A binder for this site must cover a patch of β-strands where hydrophobic side chains lie among charges of both signs, and every polar group it covers gives up some contact with water. The target is the RCK C-terminal domain of the putative K(+) efflux antiporter KefB from Alkalimonas amylolytica. All structures and binding outcomes here are computed predictions, not measurements.

Target sequence: RGSADLLKTQQQEQLKAVLLAEGSPAIDQSLQMLDLAQYGIQLTELVRAHNRIEQPSLDMVLQENDVLVLFGSAEALEQASLVLTH

Starting minibinder, 85 residues: SKAKELQDRAVDIILENTDLSPKLAAEIHVQFANELRKYTGKDLDDSVDEIMEKIKEEFEEEEEEFLEEFEEEVKEALEELKENQ

On binder helix 1, Lys4 and Asp8 form salt bridges with target Glu54 and Arg52 respectively, and Val11 and Leu15 also lie against that arginine. On helix 2, Lys23 meets target Leu19, Ala26 meets Val67, His29 hydrogen-bonds to Glu45, and Val30 nestles among target Leu15, Lys16, Ala17 and Val69. This design is the first baseline.

Round 1. Swapping in H29K and V30M is predicted to leave a far weaker binder. No reliable pose emerges, so the new contacts are unknown. Methionine may be too long for the site Val30 fills, or lysine may be a poor substitute for His29 beside target Glu45.

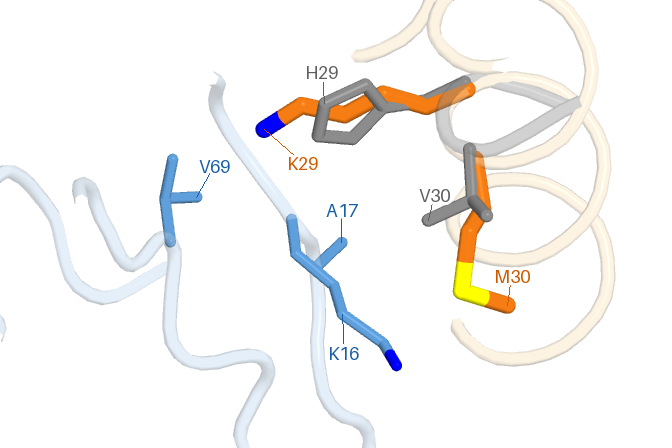
V30M and H29K near target Lys16, Ala17 and Val69, with the old binder overlaid on the new pose, old side chains gray, new ones orange and target residues blue. These views use one predicted model apiece and draw its polar contacts as dashes; the discussion ignores those that don't recur across predictions.

Round 2. The P22N, K23S, H29K, V30Y variant is expected to bind far more weakly than the baseline. It too cannot be placed with confidence. Lysine at 29 and a larger residue at 30 recur, making both suspects without isolating either.

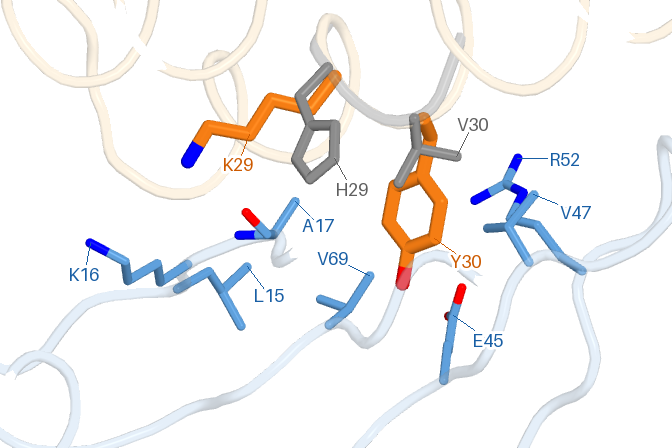
V30Y and H29K, old binder overlaid on the new pose, with target Leu15, Lys16, Ala17, Glu45 and Val69.

Round 3. Mutant D8E, P22L, H29S, A33V; predicted binding is diminished. Leu22 gains packing against target His50 and Val67, and Val33 against target Leu15. However, Glu8 only grazes target Arg52, Ser29 loses the hydrogen bond to Glu45, and binder Lys4 and Arg37 let go of Glu54 and Phe71. These losses seem to outweigh the gains, even with binder Asp12 now pairing with Arg52.

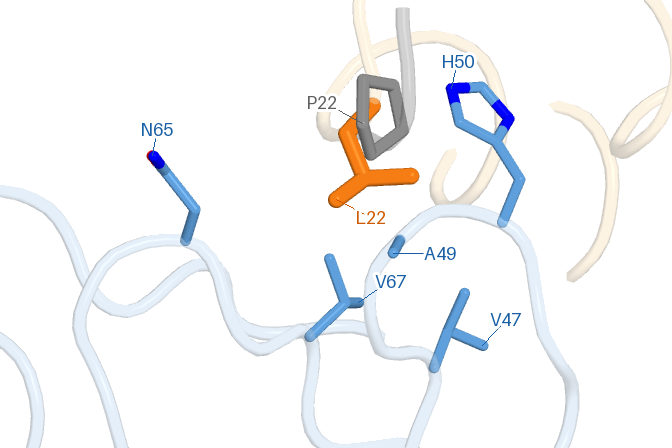
P22L with target Val47, Ala49, His50, Asn65 and Val67.

Round 4. Introducing N17H and A26Y leaves a far weaker binder in the prediction, with no trustworthy pose. In the baseline, Asn17 only brushes target His50, while Ala26 sits directly against target Val67. A tyrosine ring replacing that methyl group could wedge the surfaces apart, though N17H may contribute.

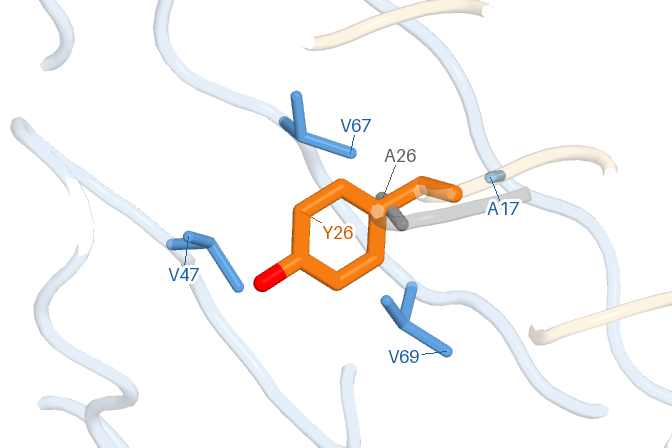
A26Y with target Ala17, Val47, Val67 and Val69.

Round 5. The H29Y, S47V, E60G, E76K variant is expected to show weaker binding than the baseline. The pose changes, and Tyr29 finds nothing to replace the hydrogen bond to target Glu45. The other positions have no lasting target contact before or after, but could act through the binder's fold.

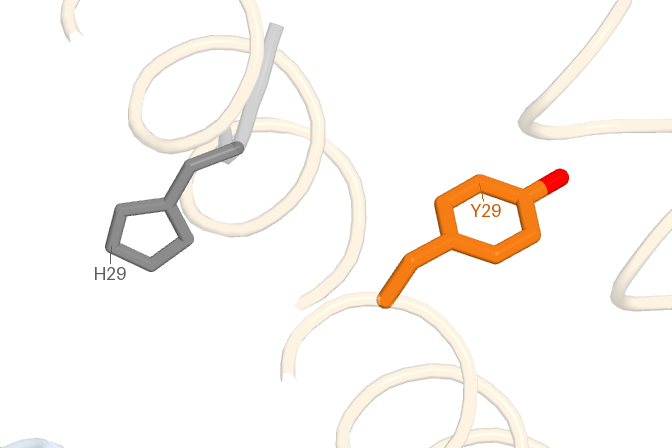
H29Y, old binder overlaid on the new pose, with no target residue near enough to draw.

Round 6. Mutant D8W, P22Q, K23I, A26G; modelled binding is diminished. Trp8 lies against target Glu45 and Arg52, Gln22 hydrogen-bonds to the target backbone at Ala49, His50 and Asn65, and Ile23 still meets Leu19. Gly26 loses the packing on target Val67. As in round 3, binder Asp12 picks up Arg52 while the salt bridges from positions 4 and 8 vanish, plausibly a poor exchange.

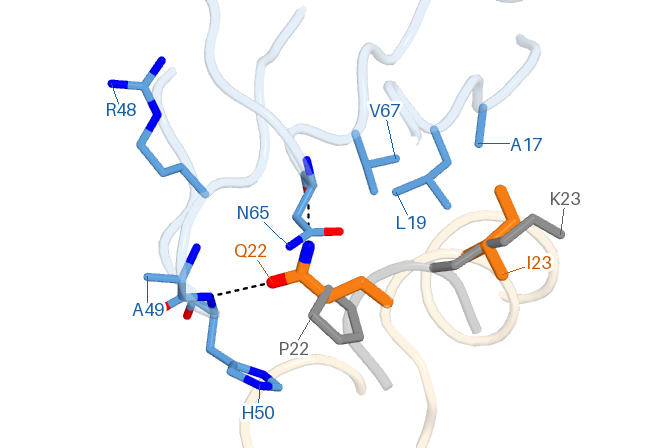
P22Q and K23I with target Leu19, Ala49, His50, Asn65 and Val67.

Round 7. Swapping in V11A is predicted to give a stronger binder, which becomes the baseline. Alanine still rests against target Arg52, and binder His29 now packs against Glu45 as well as hydrogen-bonding to it. The smaller side chain may let the binder settle closer, and alanine also favors a helix more than β-branched valine does.

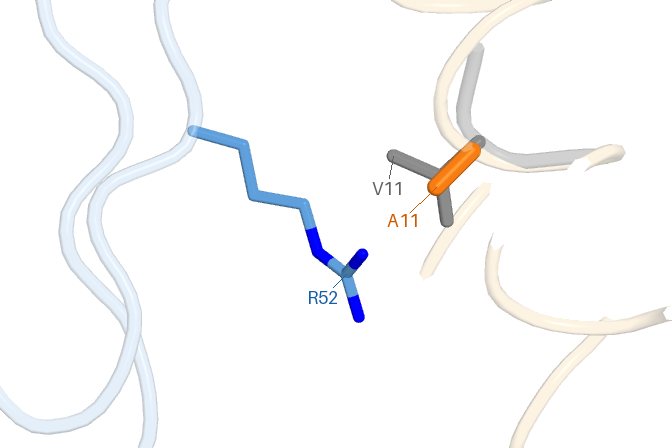
V11A with target Arg52.

Round 8. The L15Y, V30F variant is expected to bind far more weakly than the new baseline. Rings replace the leucine against target Arg52 and the valine against the target strands, and no dependable pose results. Every enlargement of Val30 has ended this way, here with His29 intact. That suggests a tight site, although position 30 has never changed alone.

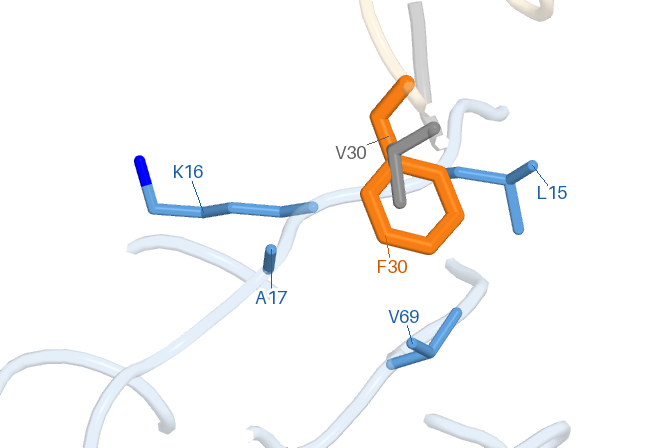
V30F with target Leu15, Lys16, Ala17 and Val69.

Round 9. Mutant K23E, H29F; predicted binding is slightly enhanced, and both substitutions carry forward. Glu23 keeps the contact with target Leu19. Phe29 gives up the hydrogen bond and only skims target Leu15, Glu45 and Val69. Elsewhere, binder Asp12 and Glu16 engage target Arg52 and binder Leu15 reaches Glu45, while binder Lys4 and Ala26 lose their contacts. The small gain may come from this reseating more than from the ring's own packing.

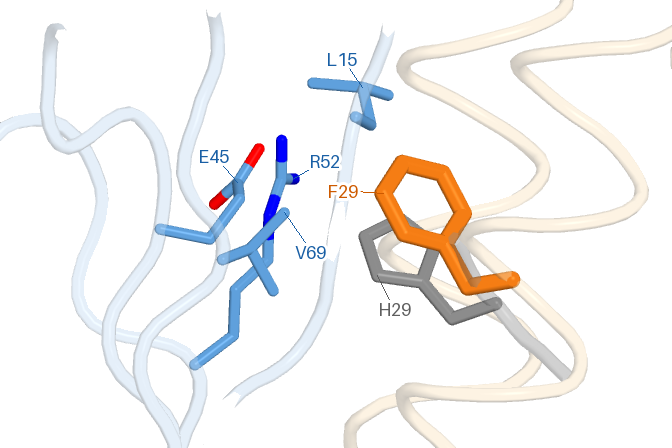
H29F with target Leu15, Glu45, Arg52 and Val69.

Round 10. Introducing D46E, S47A, E63L and E64K is predicted to leave a stronger binder, and all four join the baseline. These positions, on binder helices 3 and 4, make no persistent target contact in either design, so the contacts do not explain the gain. Steadier helices are one possibility.

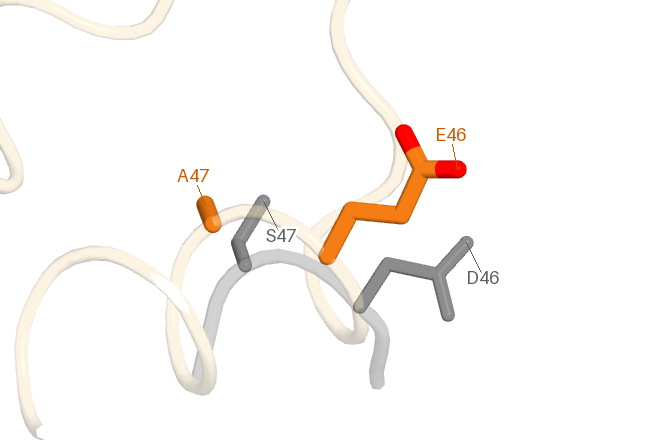
D46E and S47A, with no target residue close enough to draw.

Round 11. The E23W variant is expected to bind on par with the baseline and is not kept. Tryptophan spreads from target Leu19 onto Ala17, Val18 and Val67, while binder Val30 loses touch with Ala17. There appears to be room for bulk here, but little reward.

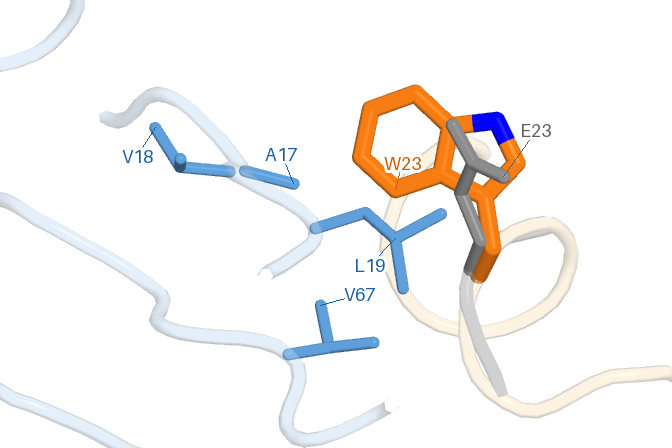
E23W with target Ala17, Val18, Leu19 and Val67.

Round 12. Mutant E16G, A25L; computed binding is about preserved, and the baseline stands. In the binder's loop, Glu16 lies along target His50, Asn51 and Arg52 and hydrogen-bonds to the Arg52 backbone, whereas glycine scarcely reaches His50. Binder Ala11 also loses Arg52, and position 25 stays clear of the target. New contacts from binder Arg37 to the target Gln10 backbone and from Thr40 to target Leu7 may compensate.

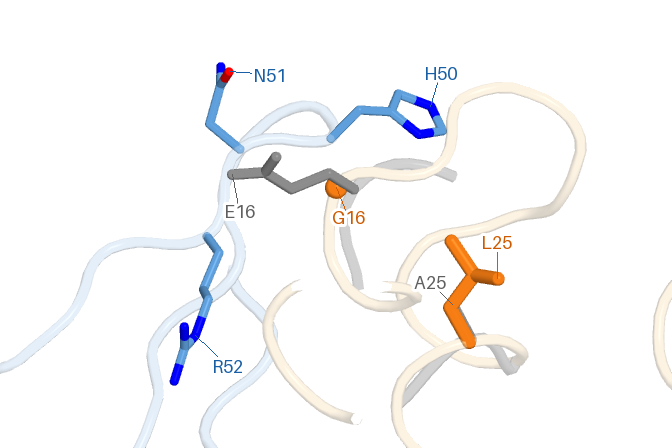
E16G and A25L with target His50, Asn51 and Arg52.

Round 13. Swapping in E23S and L63E is predicted to leave a roughly equal binder, so the baseline is unchanged. Ser23 only grazes target Leu19 and Val67, again suggesting that packing here matters little. Position 63, still off the interface, reverts to glutamate, which hints that Leu63 is not essential to the gain in round 10.

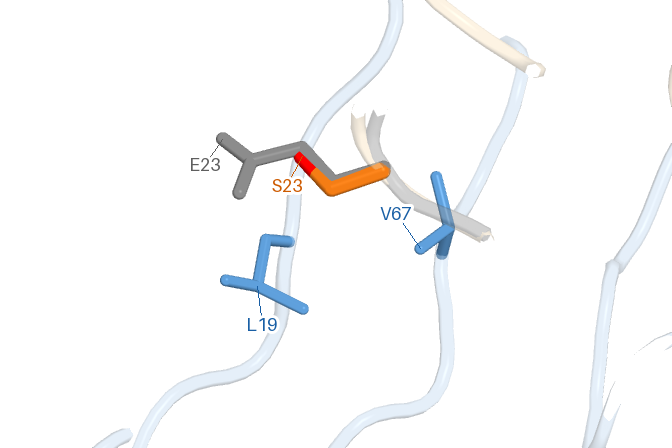
E23S with target Leu19 and Val67.

Round 14. The A11E variant is expected to show weaker binding than the baseline. Glu11 forms a salt bridge with target Arg52 but also approaches the like-charged target Glu45, and binder Leu15 loses its packing on Glu45 and Val47. Repulsion and crowding probably cost more than the bridge returns. With valine also trailing alanine, a small side chain seems to suit this position.

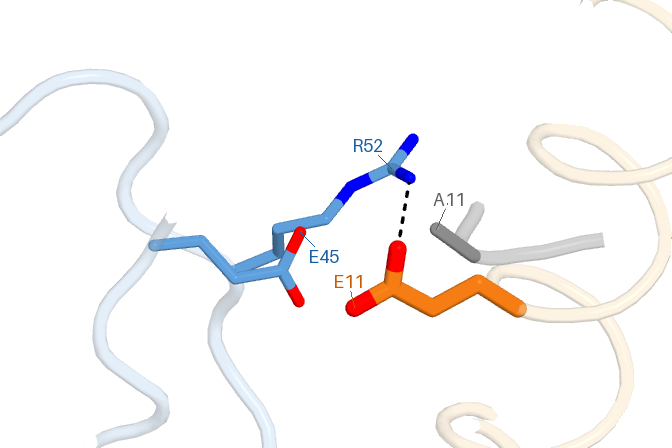
A11E with target Glu45 and Arg52.

The best design is the baseline from round 10, which carries V11A, K23E, H29F, D46E, S47A, E63L and E64K and is predicted to bind far better than the start.

Final sequence: SKAKELQDRAADIILENTDLSPELAAEIFVQFANELRKYTGKDLDEAVDEIMEKIKEEFEEELKEFLEEFEEEVKEALEELKENQ

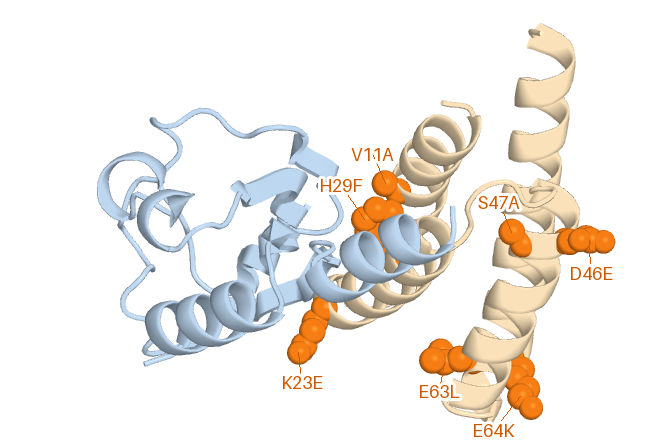
The final complex, with the target pale blue, the binder pale orange and side chains that differ from the start as orange spheres.

The predictions favor a binder that holds two regions of this target. Around target Arg52, binder Asp8 and Asp12 supply salt bridges, Ala11 provides a small, uncharged surface, and Leu15 spans target Glu45, Val47 and Arg52. The following loop and Pro22 cover target His50. Along the strands, a compact Val30 fits against target Leu15, Lys16 and Ala17, Asn34 hydrogen-bonds to the target Leu15 backbone, and Arg37 rests on target Phe71. Alanine at 11 has the cleanest support, from single substitutions, while the roles of Asp12, Asn34 and Arg37 are read from modelled contacts alone.

Binder position 23 accepts small, charged or aromatic residues, and position 29 can do without its hydrogen bond, at least as phenylalanine alongside Glu23. The predictions disfavor glutamate at 11 and, on the evidence of combined substitutions, bulk at 26 or 30 and replacement of Asp8. They favor a close fit over simply adding contacts, so each new side chain should be weighed against what it displaces.